Researcher: An arginine in a target loop is held by backbone hydrogen bonds from both chains of an antibody Fv. The target is a response regulatory domain-containing protein.

Its sequence is: MPNKSLRILIADSDNDQALKIERALNQAGYFRVAPLRGNDALKGLRDAKAGVFDLLLISQKMAGGAGVDPAHYHRENAQFCHIRIYQDADALIAHLVAIMKNIDPPERI

The starting Fv is: VH: QITLKESGPTLVKPTQTLTLTCTVSGFSLTDYRVNWIRQPPGKALEWLGVIFRDDYKLYNAAFMSRLTITKDNSKNQVVLTMNNMDPVDTATYYCARSSADVFNLALEYWGQGTLVTVSS VL: DIQMTQSPSSLSASVGDRVTITCKASQDINYDLAWYQQKPGKAPKLLIYDASTRHTGVPDRFSGSGYGTDFTFTISSLQPEDIATYFCQQIFDFPLTFGQGTKLEIK

Folding the sequences together gives this model.
């Protein structure tokens, strides 16, 4: 069962891409999903305590373009427990089940 | 000023289909979730369903076989359709907007409600 | 579904009294609880969310507390305009569910 308390942020300057991802998360049972409207909103979160947000899904463009090192990006953004950088919404959605199983693993019975 | 207003028939015969329209002002349906709630006379509130800003829908399992929620973002309208009405469905029907903070599922703004009576 | 049980079902109090209403959830809902006021013939009005956070414009005499399954709503000094029915609602998971309400009357 999805952990419905997970706090998920989507950083994408393309609103249509962000809505696609939000809908896919809603269909998977994650409802605490918020878009970030731009770089200023993302910058405003840099002072948040580490681990306040569970997952950041960020477009490659907003993360700094092609060639951004994900591990370095995460070290600079410790307020997020998990970060996934994606090229486009369709590519992210194709792997969303695997991504969410890693972050929110099912309980073993 | 944020407003929601329910409109539609106030009297429906058993077995008929109820259609209610929630007209919103002061916010965009592309940014907020809208819920439908009802309250039978003298009884507790019952949550019926929600339509998300991305058109995703959730319904209360007790009603989902006969309940449809749709919206038209350009007309600022959310529409509730409930089939096969019965006298037990007599209630005041409300639409309500969720919080801007999607981490908060509370119902921040409510319409005034419309009483729907189901009788012969 | 998460069931919400309120007590008492009704309550009479005098102006100036401290009024306390409780709400119990059938499972752990963390802080995800809201309180509403519904005056006769009117729609509910959100007073408190996340168990203890007052919604904008809500007077200081209204407060809430609790975590997990047991929640309390308090009016510190009852005013005549506070005659209403008060509802709790869990805001943890869909379907959103409400308590049966507490009808508050002035003696």

How does the Fv sit there?

Modeller: The structures are predictions, and each outcome comes from comparing modelled interfaces, so nothing here is measured. H: and L: mark the binder's heavy and light chains, each numbered sequentially, and target residues have no prefix.

That arginine, R32, bonds to the backbones of H:F103, L:I91 and L:F92 and forms a salt bridge with L:D32. Its neighbour F31 lies against H:F52, H:Y56, H:L58 and L:F94, while CDR-H2 also meets the helix carrying E22 and R23. Each variant is compared with the reference, the best design so far.

Researcher: What do H:R53Y and H:F103D do?

Modeller: The variant ranks far worse. In the reference, H:R53 forms a salt bridge with E22, and H:F103 in CDR-H3 nestles among R7, L9, R32, A34 and F53. The variant has no reliable placement. Losing the charge pair and putting a carboxylate on a largely nonpolar patch could both contribute.

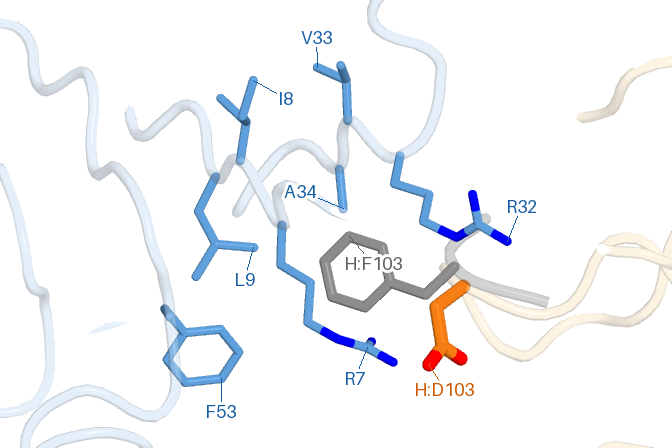
H:F103D is laid onto the earlier pose near R7, L9, R32, A34 and F53, with the old side chain gray, the new one orange and target residues blue. Only one of the repeated predictions is pictured each time, with dashes for its possible hydrogen bonds; some don't hold up in repeat predictions, and the text doesn't count them.

Researcher: And H:V102Y with L:F94V?

Modeller: Predicted binding is far weaker. H:V102 rests on V33 and A34, and L:F94 in CDR-L3 covers F31. The new contacts are uncertain, but tyrosine may fit the first spot poorly, or valine may leave F31 exposed.

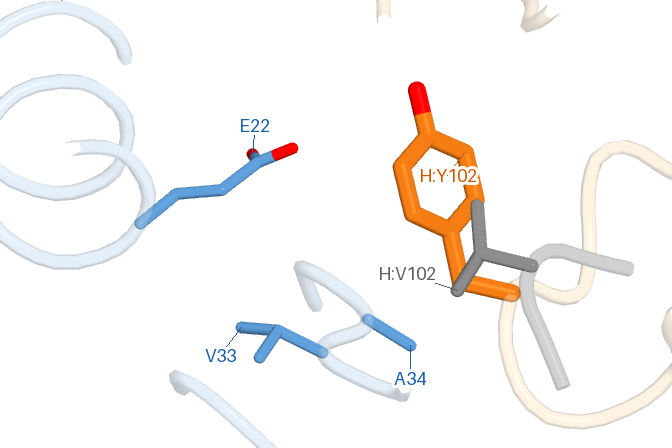
H:V102Y is shown with E22, V33 and A34.

Researcher: What about H:A100S and L:D32L?

Modeller: This pair ranks far better and becomes the reference. Neither alanine nor serine at H:100 keeps a steady target contact. In CDR-L1, L:32 trades its salt bridge to R32 for packing against S5 and R32. Elsewhere, H:D54 loses its close approach to the like-charged E22 and pairs with R23. Leucine may suit the hydrocarbon stem of R32, though the serine could help indirectly.

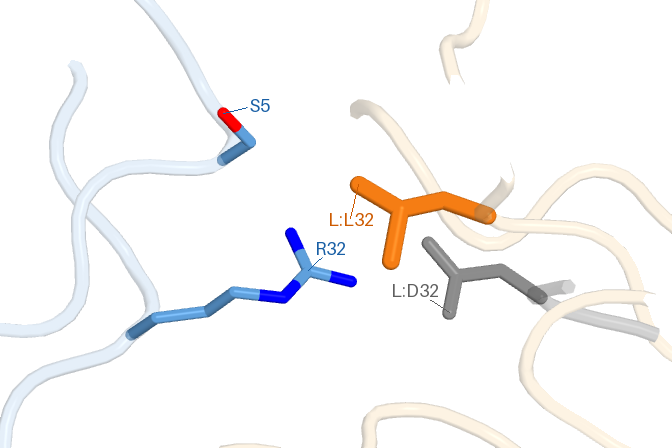
L:D32L is shown beside S5 and R32.

Researcher: What happens with H:L105W and L:L32D?

Modeller: They are predicted to weaken binding. H:L105 lies against R32, and tryptophan reaches F31 as well, but H:R33 loses its hydrogen bond to the F31 backbone. Aspartate at L:32 exchanges packing for the old salt bridge, and H:D54 is again close to E22. This fits a preference for leucine over aspartate at L:32 without isolating it.

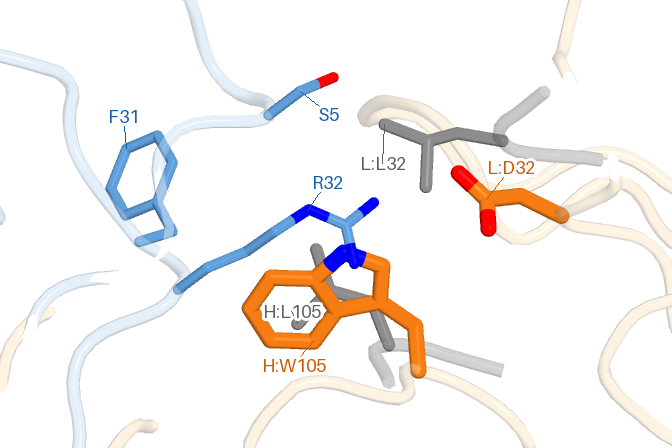
H:L105W and L:L32D appear with S5, F31 and R32.

Researcher: How do H:R53V and L:Y31H fare?

Modeller: By the model, the variant is much less likely to bind. H:R53 contacts L19, E22 and P35, whereas L:Y31 only grazes R7. No dependable pose emerges, and I suspect the short, neutral valine, which cannot pair with E22.

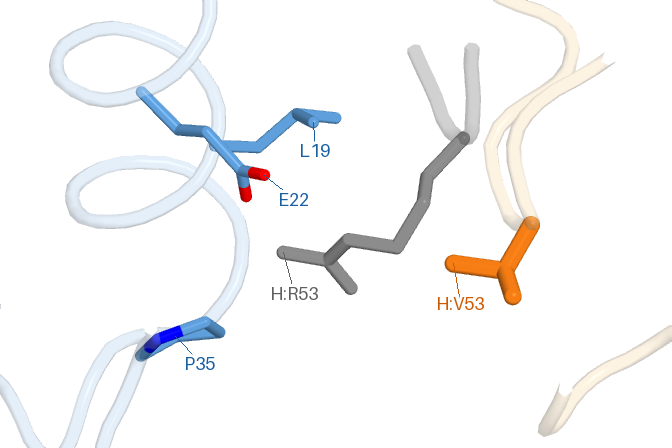
H:R53V is drawn with L19, E22 and P35.

Researcher: And H:V102W together with H:F103D?

Modeller: The ranking is about the same, so the reference stays. The pose shifts, and H:102, which touches A34 as valine, now contacts R7, L9, R32 and F53 as tryptophan. The aspartate at H:103 leaves that patch and ends up near the like-charged E22. Apparently a neighbouring aromatic ring can take over much of the phenylalanine's job.

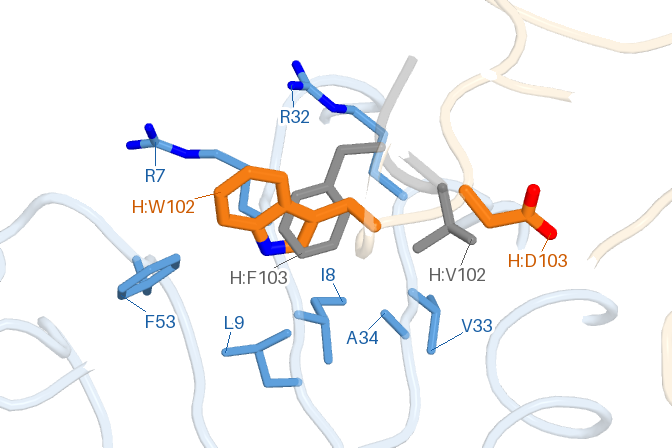
H:F103D and H:V102W are shown with R7, L9, R32, A34 and F53.

Researcher: What comes of H:D54Q and L:D93Q?

Modeller: The modelled interface deteriorates. The aspartates form salt bridges, H:D54 with R23 and L:D93 with K4. The glutamines keep touching those partners and make hydrogen bonds, but both charge pairs go, as does the bond from H:R33 to F31. Any of these losses may matter.

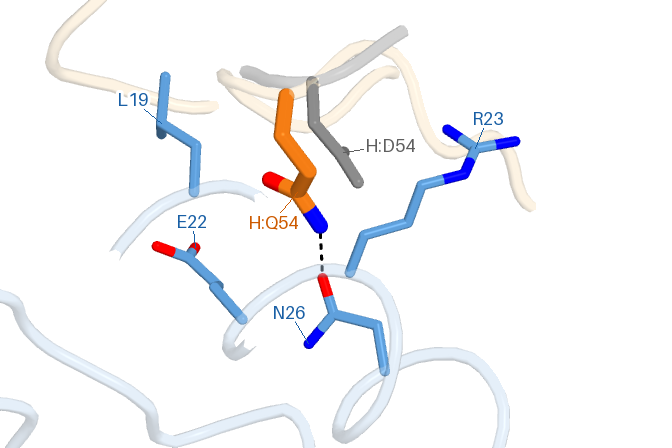
H:D54Q appears with L19, E22, R23 and N26.

Researcher: What about H:D54Y with H:L105V?

Modeller: That ranks far worse. The reference has H:D54 against L19 and R23 and H:L105 against R32, while the variant cannot be placed with confidence. Tyrosine may be too bulky beside the helix, or valine too short to support R32.

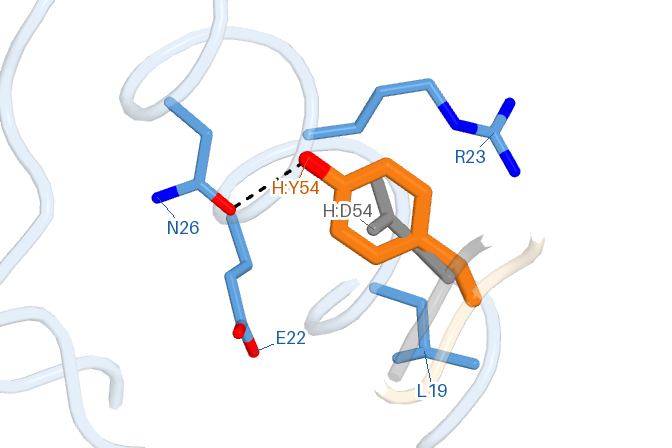
H:D54Y is drawn beside L19, E22, R23 and N26.

Researcher: And H:D54E with H:L58W?

Modeller: Predicted binding is much weaker. Glutamate keeps the charge that pairs with R23 but reaches further, and tryptophan adds bulk where H:L58 meets F31. Crowding is plausible at either site, though there is no trustworthy pose to show it.

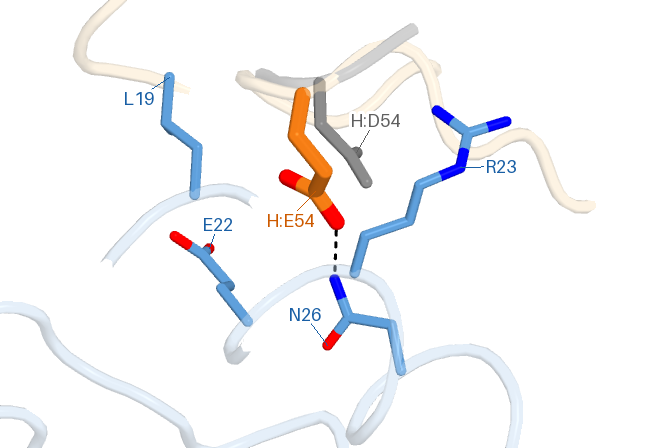
H:D54E is shown with L19, E22, R23 and N26.

Researcher: What do H:R33T and L:F92V give?

Modeller: They are predicted to weaken binding greatly. H:R33 in CDR-H1 bonds to the F31 backbone, which threonine is probably too short to reach. L:F92 leans on K4 and bonds to R32 through its backbone. Valine could in principle keep that bond, but the variant's placement is too uncertain to tell.

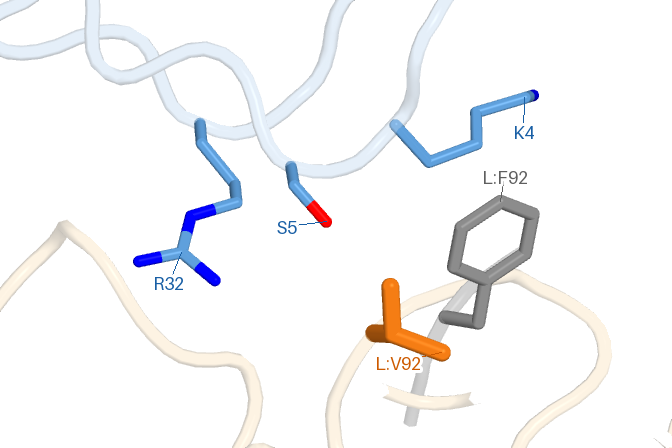
L:F92V appears beside K4, S5 and R32.

Researcher: How about H:R53Y with H:F103V?

Modeller: The variant ranks far worse. It removes the charge facing E22 and the ring covering the patch around L9, A34 and F53, and it settles into no clear pose. Valine is nonpolar but may be too small, although its effect cannot be separated from the loss of arginine.

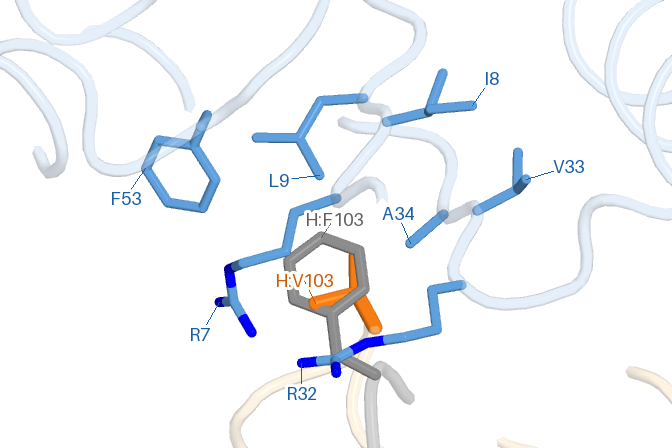
H:F103V is drawn with R7, L9, R32, A34 and F53.

Researcher: And L:L32Y with L:I91M?

Modeller: Predicted binding is essentially unchanged, and neither mutation is kept. Tyrosine still lies against R32, though no longer against S5, so L:32 seems to accept another large, uncharged residue. Methionine preserves the hydrogen bond from L:91 to R32, presumably because the backbone makes it.

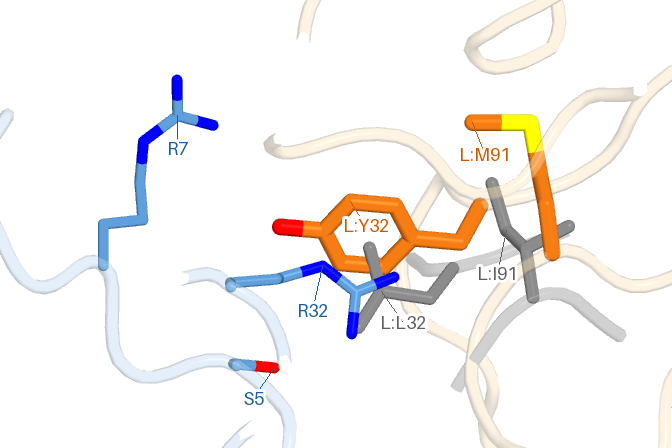
L:L32Y and L:I91M are shown with S5, R7 and R32.

Researcher: What happens with H:D54N and L:N30D?

Modeller: They rank about level with the reference, which stays. Asparagine at H:54 replaces the R23 salt bridge with hydrogen bonds to E22, N26 and, through its backbone, R23. L:30 goes from bonding with S5 to merely brushing it. This suggests that the charge at H:54 is dispensable. The bond from H:R33 to F31 also disappears, so losing it is not always costly.

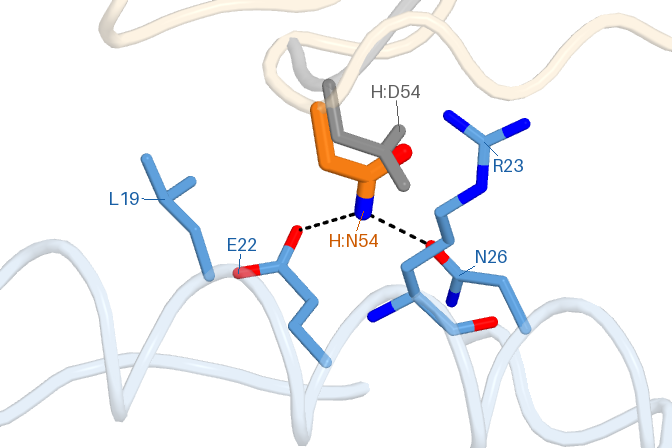
H:D54N appears with L19, E22, R23 and N26.

Researcher: What about H:D54S and L:F94Y?

Modeller: The modelled interface improves, and both mutations enter the reference. Serine stays against L19 and R23, with a backbone hydrogen bond to R23 in place of the salt bridge. Tyrosine at L:94 keeps a ring on F31. A small, neutral residue may sit more comfortably near the acidic E22, but either mutation could supply the gain.

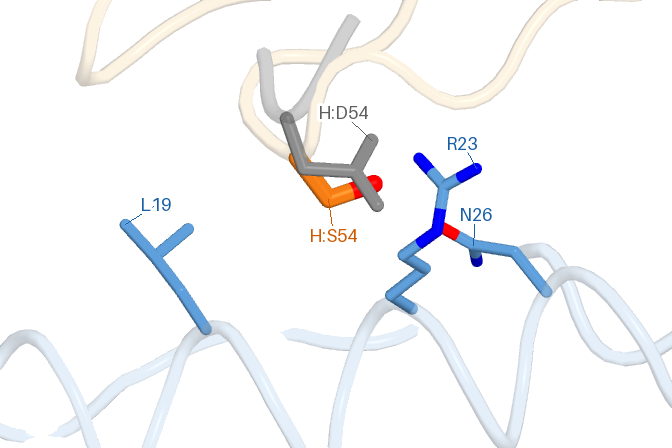
H:D54S is shown beside L19, R23 and N26.

Researcher: And H:T30A with H:V102M?

Modeller: Predicted binding is stronger, making this the reference. H:30 has no lasting target contact before or after, and methionine at H:102 rests on A34 just as valine does. Its flexible side chain may fit more snugly, but the contacts do not explain the gain.

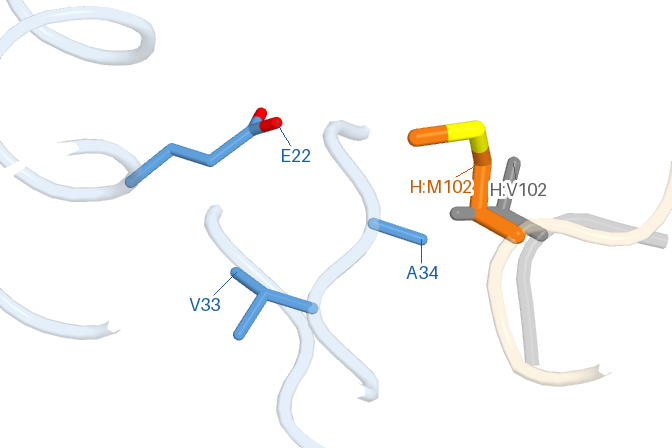
H:V102M is drawn with E22, V33 and A34.

Researcher: How do H:S54Y and H:L105D fare?

Modeller: The model makes this variant far less likely to bind. Tyrosine gives up serine's contact with L19, lies against E22 and R23, and bonds to N26, while H:Y56 loses N26 and Q27. Aspartate at H:105 drops leucine's contact with R32, although L:D50 gains a salt bridge to that arginine. Bulk at the helix and lost nonpolar support for R32 are both plausible causes.

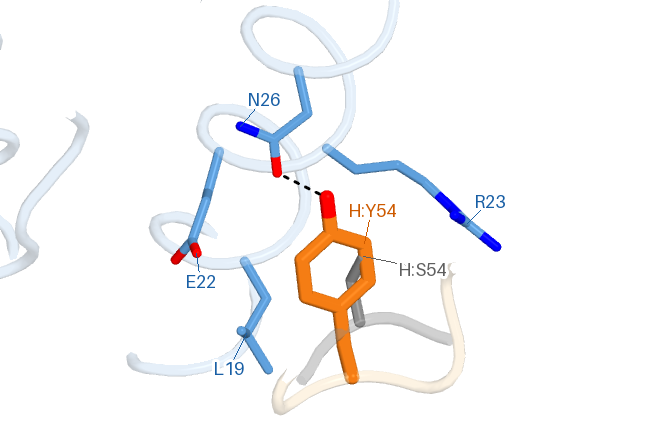
H:S54Y appears beside L19, E22, R23 and N26.

Researcher: What do H:D55Y and H:Y56F do?

Modeller: The ranking hardly moves, and the reference is retained. H:55 only skims R23 with either side chain. Phenylalanine at H:56 keeps tyrosine's contacts with R23, N26 and Q27, suggesting that the hydroxyl adds little.

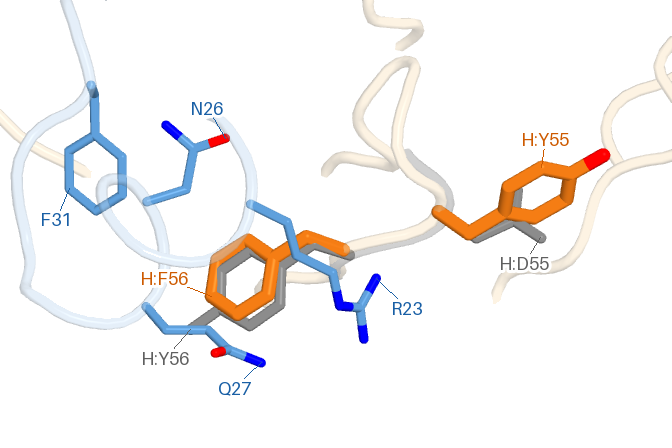
H:Y56F and H:D55Y are shown with R23, N26, Q27 and F31.

Researcher: Which design is best overall?

Modeller: It is the one carrying H:T30A, H:D54S, H:A100S, H:V102M, L:D32L and L:F94Y. It ranks far better than the start, and its interface is predicted with confidence.

Its sequence is: VH: QITLKESGPTLVKPTQTLTLTCTVSGFSLADYRVNWIRQPPGKALEWLGVIFRSDYKLYNAAFMSRLTITKDNSKNQVVLTMNNMDPVDTATYYCARSSSDMFNLALEYWGQGTLVTVSS VL: DIQMTQSPSSLSASVGDRVTITCKASQDINYLLAWYQQKPGKAPKLLIYDASTRHTGVPDRFSGSGYGTDFTFTISSLQPEDIATYFCQQIFDYPLTFGQGTKLEIK

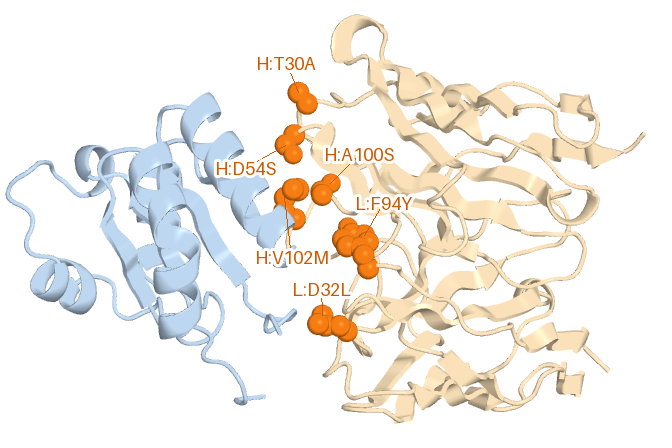
The whole final complex is shown with the target pale blue, the binder pale orange and the side chains that differ from the start as orange spheres.

Researcher: What does this target want from a binder?

Modeller: The mutations come in pairs, so preferences at single positions are inferences. The predictions favor an aromatic ring on the patch formed by R7, L9 and F53, supplied by H:F103 or, in a shifted pose, by tryptophan at H:102. With H:F103 in place, the best design has methionine at H:102 against A34. Around R32, the predictions favor backbone hydrogen bonds from H:103, L:91 and L:92, plus uncharged packing from leucine at H:105 and leucine or tyrosine at L:32. F31 is best covered by H:F52, H:L58 and an aromatic at L:94, with H:R33 reaching its backbone.

Along the helix, they favor arginine at H:53 facing E22, a small residue such as serine at H:54, and a ring at H:56. On the light chain, the best design also keeps L:D93 paired with K4. The changes to avoid are those found in variants with weaker predicted binding: replacing H:R53, H:R33 or H:L105, putting long or bulky residues at H:54, enlarging H:L58, shrinking the rings at L:92 or L:94, and removing H:F103 without another ring to take its place.